The binder covered a mostly helical surface of a DUF732 domain-containing protein from an unclassified Mycobacterium, where hydrophobic side chains lay among polar and charged ones. The binder was a nanobody (VHH) of 126 residues. Every structure described here was computed, as was every verdict on whether a mutation helped or hurt binding; nothing was measured.

Target sequence: MFTNRFTKSIAATALAAGTLGLATIVGTGAAQAESVDDSFVTTLAQAGIPQIKPEFEIMAGHAVCQNLDEGTTNPDRVLASFVAKRVFATYEQNRAMIVASMTAYCPQYLPQLHS

Starting nanobody: EVQLVESGGGLVQPGGSLRLSCAASGRTFSSLNMAWYRQAPGKGRELVAGIDTDGDTYYADSVKGRFTISRDNAKNTLYLQMNSLRPEDTAVYYCAASLPLPYPVLGVTRKNADYWGQGTLVTVSS

Predicted starting complex, target first:
């Protein structure tokens, strides 16, 4: 079953009023708020993570960053927990989830991942 | 719907101990990630300790070695044992819970908490 990934504010009539100096903006669909989420989900799919309900993966990606923001864990411990609990079948899939989450939503933590 | 009710707060001298309880009703307690937060006067809520559905625990640095979070799934109750209390531990303590994501390794955060209790006051003073 597919989930509809386009249910948030759809700006299909995105005739943007903004202009870039020499370039005139031709009206195109400009629902740019979802492009980070789409890149995140695509990265997970390329790592072999099933995309049955991608809003849950997006929520989990934000939750990785929110847990890091609380200051009680670090990227290595989050990854170790994912691996220990077998959240995904392989170490590489678990690592891909953690890296993609930080890349998309909290890149400041990427230097703290040593695994 | 989940309802959380804290108890066990009170006045205690520095170096003393208190045990907080949080009674949960509604959804299956064993399915919730749980945490204790606290809020000192004029400050935001801060994470004190958390425990996930697998029983894995995590603590703020300021309370490590002094506080112990635990849960009793048979009694639908979350606990916080607070030892070696200091005046800076004075705050309203809140029980918080979140529904698990599909990935059980993630705990409660301020932004993902679905349920909050009303709080119990802990005062550490001479």
């Amino acid at each position: 079953m597919f989930t509809n990934r386009f249910t948030k504010s759809i700006a299909a009539t995105a005739l943007a009023a903004g202009t870039l100096g020499l370039a005139t903006i031709v009206g195109t669909g400009a629902a740019q708020a979802e492009s980070v989420d789409d890149s995140f989900v695509t990265t997970l799919a390329q790592a072999g993570i099933p995309q049955i309900k991608p809003e849950f993966e997006i929520m989990a990606g934000h939750a990785v960053c929110q847990n890091l923001d609380e200051g009680t864990t670090n990227p290595d411990r989050v990854l170790a927990s994912f691996v220990a609990k077998r959240v995904f079948a392989t170490y590489e899939q678990n690592r891909a989830m953690i890296v993609a989450s930080m890349t998309a939503y909290c890149p400041q933590y990427l230097p703290q991942l040593h695994s | 719907e989940v309802q959380l009710v804290e108890s066990g707060g009170g006045l205690v001298q520095p170096g003393g101990s208190l045990r907080l309880s949080c009674a949960a009703s509604g959804r299956t307690f064993s399915s919730l990630n749980m945490a204790w937060y606290r809020q000192a006067p004029g400050k935001g809520r801060e994470l004190v300790a958390g425990i996930d559905t697998d029983g894995d625990t995590y603590y703020a640095d300021s309370v490590k070695g002094r506080f112990t979070i635990s849960r009793d799934n048979a009694k639908n109750t979350l606990y916080l044992q607070m030892n070696s209390l200091r005046p800076e531990d004075t705050a309203v303590y809140y029980c918080a819970a979140s529904l698990p994501l599909p990935y059980p390794v993630l705990g409660v955060t301020r932004k993902n908490a679905d349920y909050w209790g009303q709080g119990t006051l802990v005062t550490v003073s001479s």

Residues are numbered sequentially along each chain, not by an antibody scheme. In the starting model, CDR3 supplied most of the interface. Its Leu101, Pro102, Tyr103, Val105 and Leu106 lay on a largely nonpolar area that included target Phe56, Met59, Ala60, Ala63, Val64, Phe82, Val87 and Phe88. Further along the loop, Gly107, Thr109, Arg110 and Lys111 met a polar strip formed by target Gln66, Asn67 and Glu70. In CDR2, Asp52, Asp54 and Asp56 formed salt bridges with target Lys85. From the framework, Tyr37 hydrogen-bonded to target Glu70, Leu47 rested on target Glu70 and Thr72, and Lys64 sat near the like charge of target Arg77.

The first candidate carried R110D, a substitution predicted to reduce affinity for the target sharply. In the starting design, CDR3 Arg110 held target Glu70 through both a backbone hydrogen bond and a salt bridge. The mutant could not be placed reliably on the target, so the explanation is an inference: aspartate gave up the salt bridge and brought a negative charge toward the glutamate. The starting design was kept.

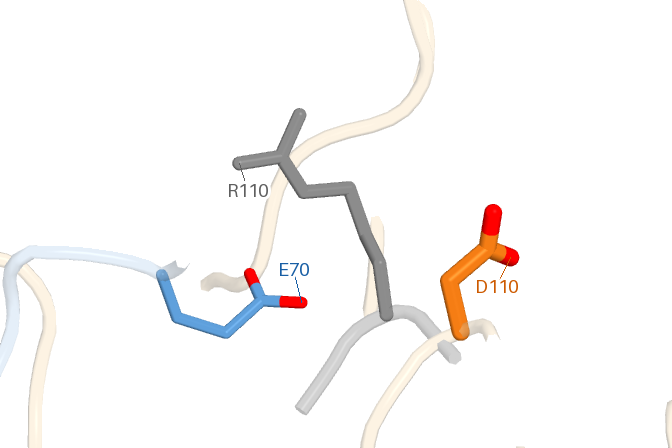
R110D beside target Glu70, with the old side chain in gray, the new one in orange and the target in blue. These views use one predicted model apiece and draw its polar contacts as dashes; the description keeps to bonds found in a majority of the models.

Applied to the starting design, V105E disfavored binding in the prediction. Val105 of CDR3 had rested against target Ser81, Phe82 and Lys85. A glutamate might in principle have paired with that lysine, but no dependable model emerged to show it. More likely, a charge was costly to bury beside the phenylalanine ring, especially with the lysine already served by the CDR2 aspartates.

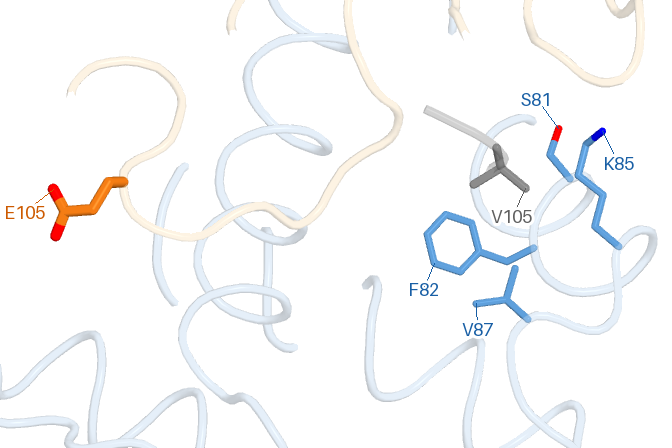
V105E laid onto the earlier design's pose, with target Ser81, Phe82, Lys85 and Val87.

N112M was computed to be unfavorable for binding. Asn112, late in CDR3, had only grazed target Gln66, and the position of the methionine was uncertain. So slight a contact did not explain the loss, and the asparagine stayed.

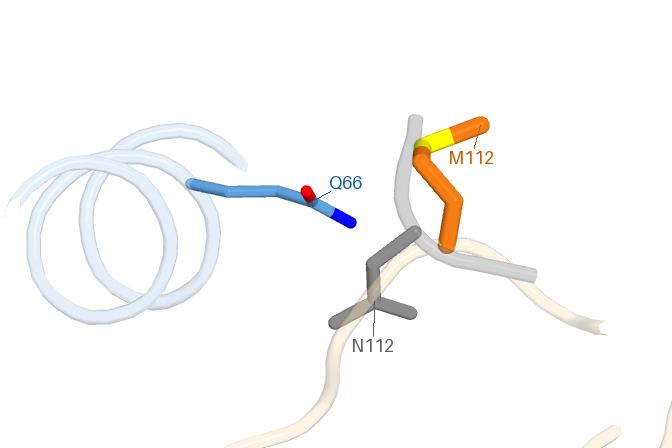
N112M near target Gln66.

The sequence containing L101N+Y103F+R110S was predicted to bind more loosely than the starting design. All three sites were in CDR3: Leu101 had touched target Met59, Tyr103 had lain across target Glu57, Ala60, Val87 and Phe88, and Arg110 had paired with target Glu70. The candidate made a hydrophobic contact polar, removed a ring hydroxyl and dropped a positive charge. It gave no trustworthy complex, and the loss could not be divided among the mutations.

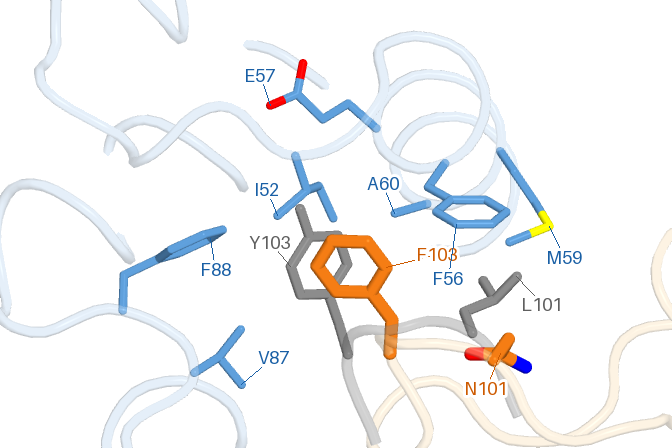
Y103F and L101N among target Phe56, Glu57, Met59, Ala60, Val87 and Phe88.

R110W, compared with the starting design, was predicted to reduce affinity greatly. Tryptophan could not reproduce the salt bridge from binder Arg110 to target Glu70, and the model was too uncertain to show whether the backbone hydrogen bond survived. Together with the aspartate result, this suggested that the starting interface leaned on that charge pair, although the bulk of the indole may also have mattered.

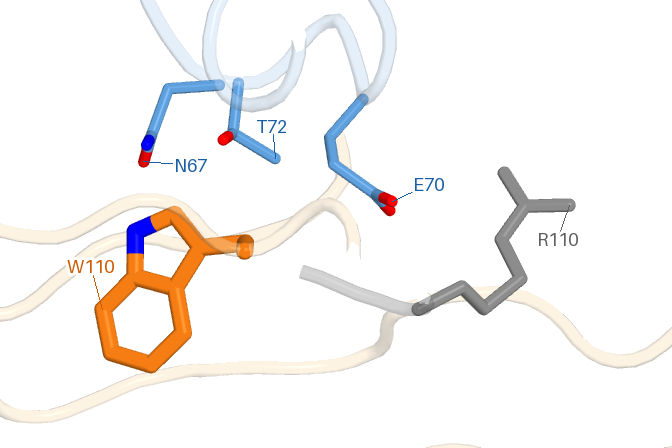
R110W superimposed on the earlier design's pose, with target Asn67, Glu70 and Thr72.

The Y59S+V105R+T109H combination lowered predicted affinity by a wide margin. Tyr59 in CDR2 had merely brushed target Thr72. The CDR3 sites were more engaged, with Val105 against target Ser81, Phe82 and Lys85, and Thr109 hydrogen-bonded to target Gln66 while fitting against Asn67 and Glu70 on the same helix. The new contacts could not be established. Arginine may have been unwelcome near the target lysine, and histidine may have been too large for the threonine's place, but this candidate isolated neither effect.

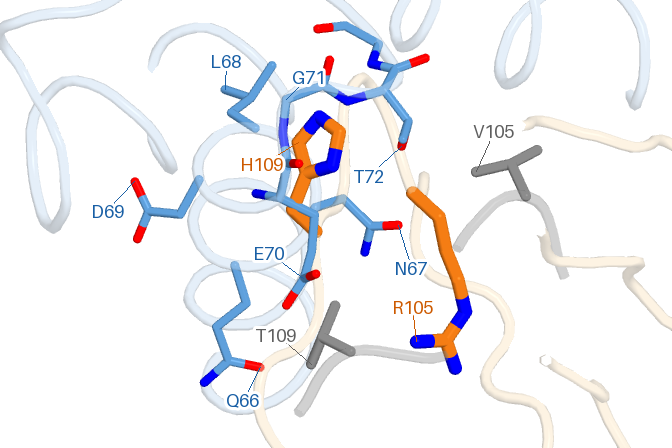
T109H and V105R laid onto the earlier design's pose, with the target stretch from Gln66 to Thr73.

Introduced into the starting design, D52Q+V105R+L106M disfavored modelled binding. The mutations removed the charge with which CDR2 Asp52 bridged to target Lys85 and put a positive charge at binder position 105, near the same lysine. They also replaced CDR3 Leu106, which had nestled among target Ala60, Ala63, Val64 and Phe82, with a more flexible side chain. A poorer charge balance around the lysine was one plausible cause, though there was no reliable structure against which to check it.

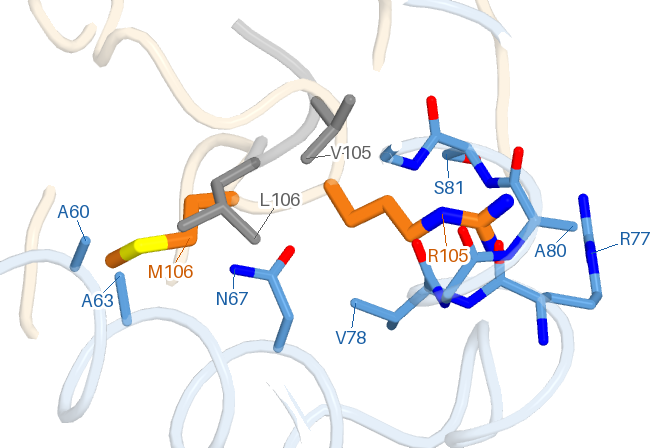
L106M and V105R on the earlier design's pose, with target Ala60, Ala63, Asn67 and Arg77 to Phe82.

D52W was unfavorable for predicted binding. It exchanged the salt bridge between CDR2 Asp52 and target Lys85 for a large neutral ring whose placement remained unresolved. Either the lost charge or the added bulk could have been responsible. The starting sequence remained the best design so far.

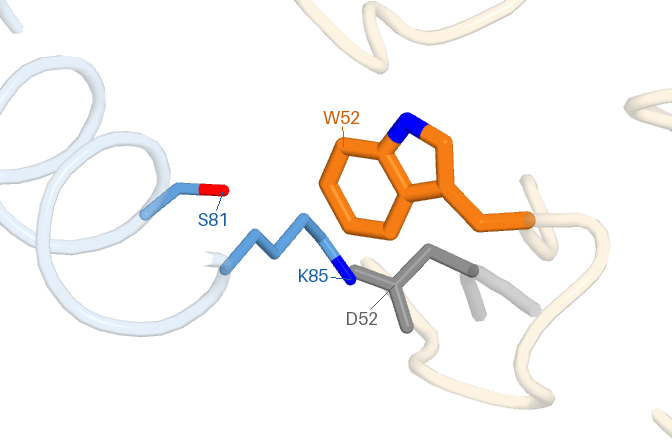
D52W beside target Ser81 and Lys85.

The candidate containing G107F was predicted to bind the target more tightly. Gly107 in CDR3 had offered only a backbone hydrogen bond to target Asn67. Phenylalanine kept that bond and also lay against target Thr72, probably covering surface that glycine had left open.

The surrounding interface shifted too. Binder Tyr58 gained contact with target Gly71, and binder Leu106 with target Asn67. Binder Leu47 left target Thr72, binder Tyr103 left target Glu57, and binder Lys64 was no longer close to target Arg77, which may have eased a repulsion. G107F was carried forward.

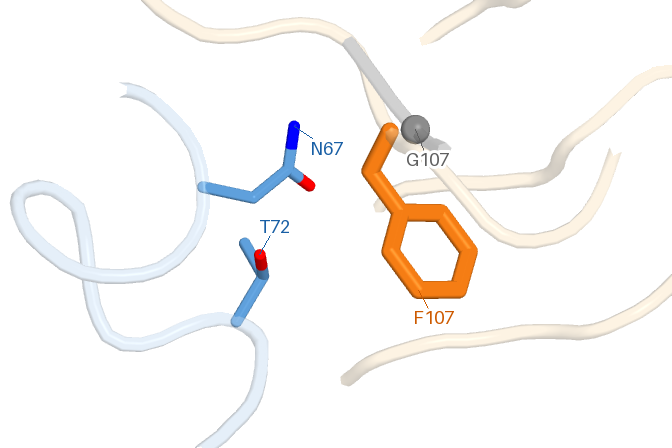
G107F with target Asn67 and Thr72.

P104R+L106R+F107P, compared with the new best design so far, was predicted to weaken binding severely. In CDR3, Pro104 had lightly touched target Lys85 and Val87, Leu106 had sat on target Ala63, Val64 and Asn67, and Phe107 had engaged target Asn67 and Thr72. No convincing bound arrangement was found. The arginine at 106 would have brought charge onto a largely nonpolar patch, while proline at 107 lacked both the aromatic ring and a backbone NH. Any of the three mutations could have contributed.

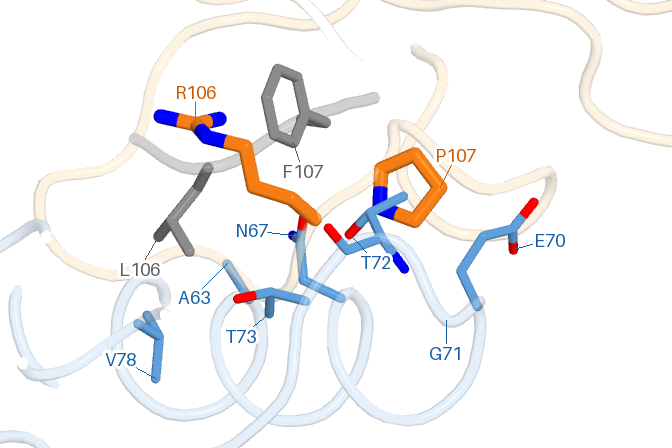
L106R and F107P laid onto the earlier design's pose, with target Ala63, Asn67, Glu70, Thr72 and Val78.

The L101N substitution, this time alone, greatly reduced computed affinity. Leu101 of CDR3 had leaned on target Met59. Asparagine is similar in size but polar, so the likely cause was the loss of a hydrophobic partner for the methionine, although the mutant's own contacts were uncertain.

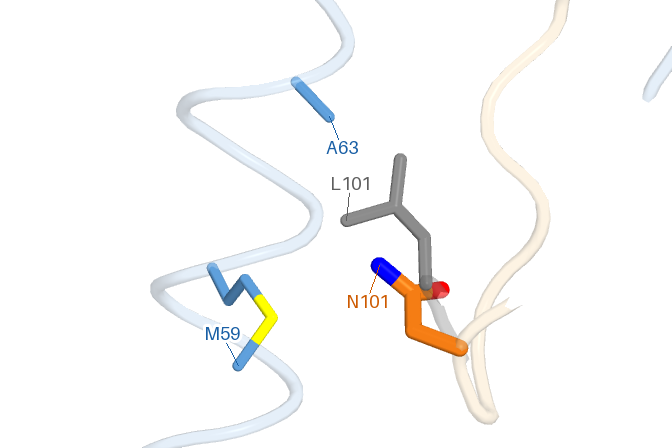
L101N near target Met59 and Ala63.

Applied to the best design so far, P104Y strongly disfavored binding in the calculation. The faint contact of CDR3 Pro104 with target Lys85 and Val87 did not account for so large an effect, and the tyrosine could not be located with confidence. Proline restricts the backbone, so it may have helped to hold its hydrophobic neighbors in position.

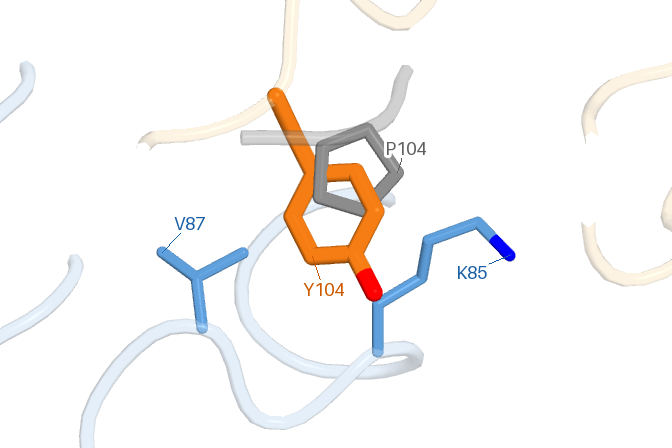
P104Y beside target Lys85 and Val87.

Y103H+F107I+T109A was predicted to be highly unfavorable for binding. In the best design so far, Tyr103 occupied a hydrophobic cluster of target Ala60, Phe82, Val87, Phe88 and Met97. Binder Phe107 covered target Thr72, and binder Thr109 fitted against target Gln66, Asn67 and Glu70. Each replacement was smaller, and histidine was also a more polar partner for the cluster. Lost packing along CDR3 was a reasonable reading, but no firm model supported it or singled out one site.

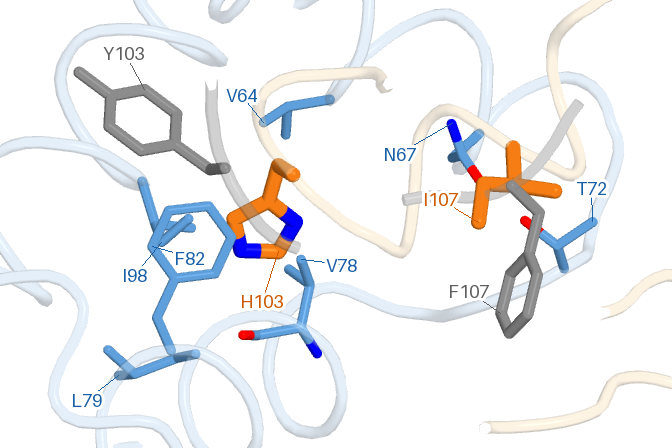
Y103H and F107I on the earlier design's pose, with target Val64, Asn67, Thr72, Val78 and Phe82.

The sequence containing K111F was expected to bind far more loosely than the best design so far. Lys111 in CDR3 had lain against target Gln66 without forming a salt bridge. The mutant's binding geometry was unclear, but a flexible chain with a charged tip probably suited this polar spot better than a rigid hydrophobic ring.

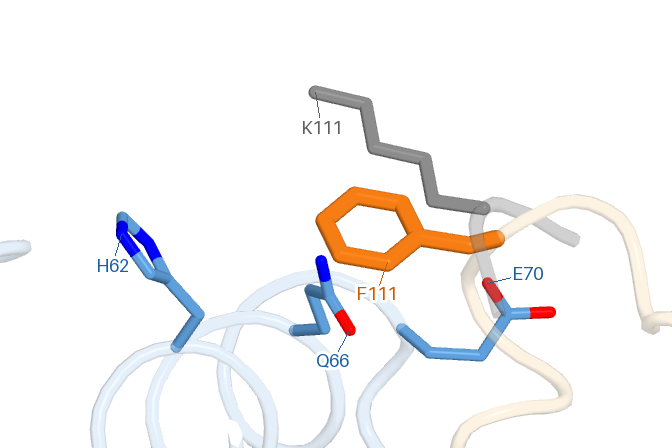
K111F superimposed on the earlier design's pose, with target His62, Gln66 and Glu70.

T109H, taken alone and compared with the best design so far, was predicted to reduce affinity steeply. The small CDR3 threonine had fitted against target Gln66, Asn67 and Glu70, and the histidine version yielded no credible complex. An imidazole may have crowded this strip, where binder residues 107 and 110 made their backbone hydrogen bonds. The result also made T109H a plausible contributor to the loss seen with Y59S+V105R+T109H.

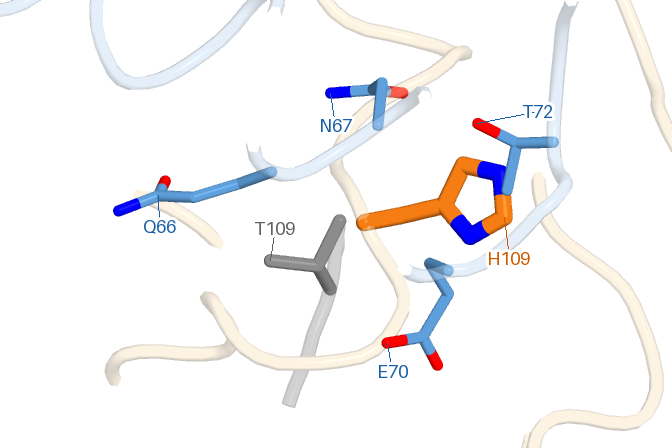
T109H laid onto the earlier design's pose, with target Gln66, Asn67, Glu70 and Thr72.

The P100G substitution enhanced predicted affinity for the target. Neither proline nor glycine at this CDR3 position kept a steady contact with the target. Elsewhere, binder Pro102 lost its contact with target Phe56, and binder Leu106 its contact with target Asn67, so the contacts did not explain the gain. A freer backbone may have let the loop settle with less strain. P100G was carried forward alongside G107F.

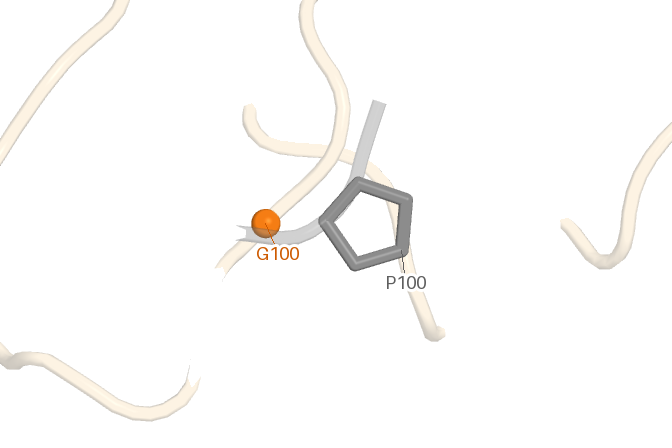
P100G, with no target residue close enough to be drawn.

Added to that design, D54W+R110Y+D114A favored binding in the prediction. In CDR2, Trp54 replaced a salt bridge to target Lys85 with packing against the same residue, whose long aliphatic chain is a good partner for an aromatic ring. In CDR3, Tyr110 preserved the backbone hydrogen bond to target Glu70, while position 114 had no lasting target contact before or after. Binder Phe107 also gained contact with target Arg77.

By this stage binder Arg110 had already lost its salt bridge to target Glu70, which may explain why it could now be replaced when earlier replacements had fared badly. No one mutation could be credited with the gain, and all three were carried forward.

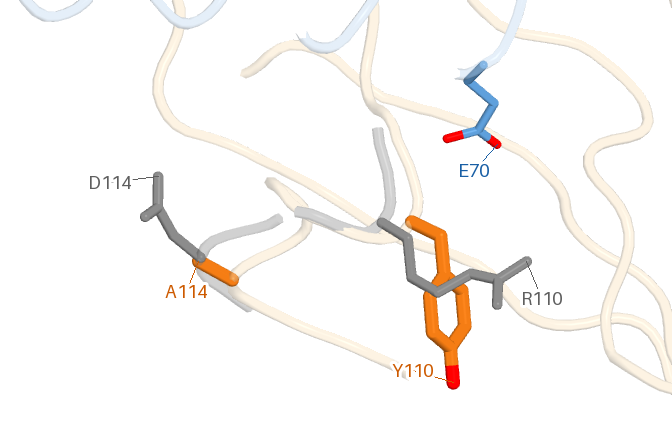
R110Y and D114A, with target Glu70.

Y58T was computed to be favorable for binding. Tyr58 in CDR2 had by now come to rest on target Thr72. Threonine kept that contact and added a hydrogen bond to the same residue's backbone, and framework Tyr37 gained packing against target Glu70. The shorter side chain probably held its hydroxyl at a distance better suited to this target loop. The mutation was kept.

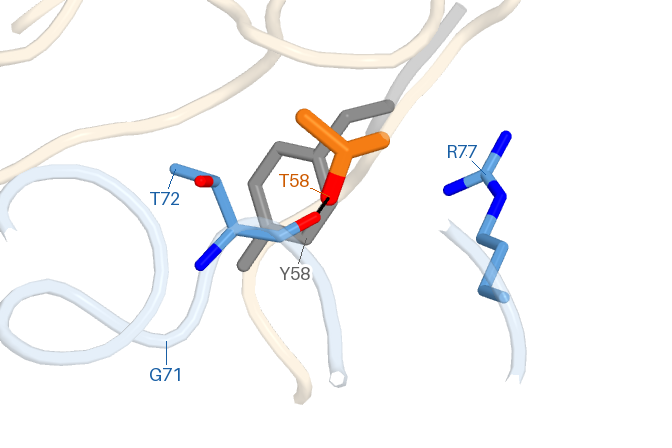
Y58T with target Gly71, Thr72 and Arg77.

The best design overall carried D54W+Y58T+P100G+G107F+R110Y+D114A. It was predicted to bind far better than the starting nanobody, and its interface was modelled with confidence.

Final nanobody: EVQLVESGGGLVQPGGSLRLSCAASGRTFSSLNMAWYRQAPGKGRELVAGIDTWGDTTYADSVKGRFTISRDNAKNTLYLQMNSLRPEDTAVYYCAASLGLPYPVLFVTYKNAAYWGQGTLVTVSS

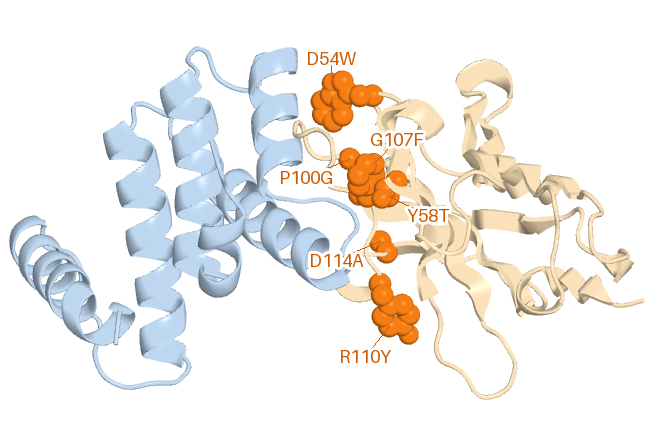
The whole final complex, with the target in pale blue, the binder in pale orange and the side chains that differ from the start as orange spheres.

The predictions favored a hydrophobic CDR3 spread over the target's nonpolar surface. In the final model, binder Leu101 covered target Met59 and Ala60, and binder Tyr103 sat among target Ala60, Phe82, Val87, Phe88 and Met97. Binder Pro104 now lay against target Ser81, Phe82, Lys85 and Val87. The aliphatic Val105 met target Arg77, Val78 and Ser81, and its neighbor Leu106 met target Ala63, Val64 and Val78. Single mutations supported a flexible glycine at binder position 100 and a phenylalanine at 107, which reached target Thr72 and Arg77 while keeping its backbone bond to target Asn67.

On the polar side, the predictions favored compact side chains and hydrogen bonds involving the backbone. Binder Thr109 fitted against target Gln66, Asn67 and Glu70, with binder Lys111 alongside. Binder Thr58 bonded to the backbone of target Thr72, and the backbone of binder Thr57 to target Arg77. Target Glu70 was held by binder Tyr37 and the backbone of binder Tyr110, and target Lys85 by the acidic Asp56 and aromatic Trp54 of CDR2, although Trp54 and Tyr110 were supported only as part of a group.

The predictions argued against charge at binder position 105, a polar residue at 101, and bulky rings at 52, 104, 109 or 111. They also disfavored methionine at 112, for unclear reasons, and replacing Arg110 while it still formed a salt bridge. Mutations at binder positions 103 and 106 were tried only in combinations, all of which lowered predicted affinity, so tyrosine and leucine remained the best-supported choices there.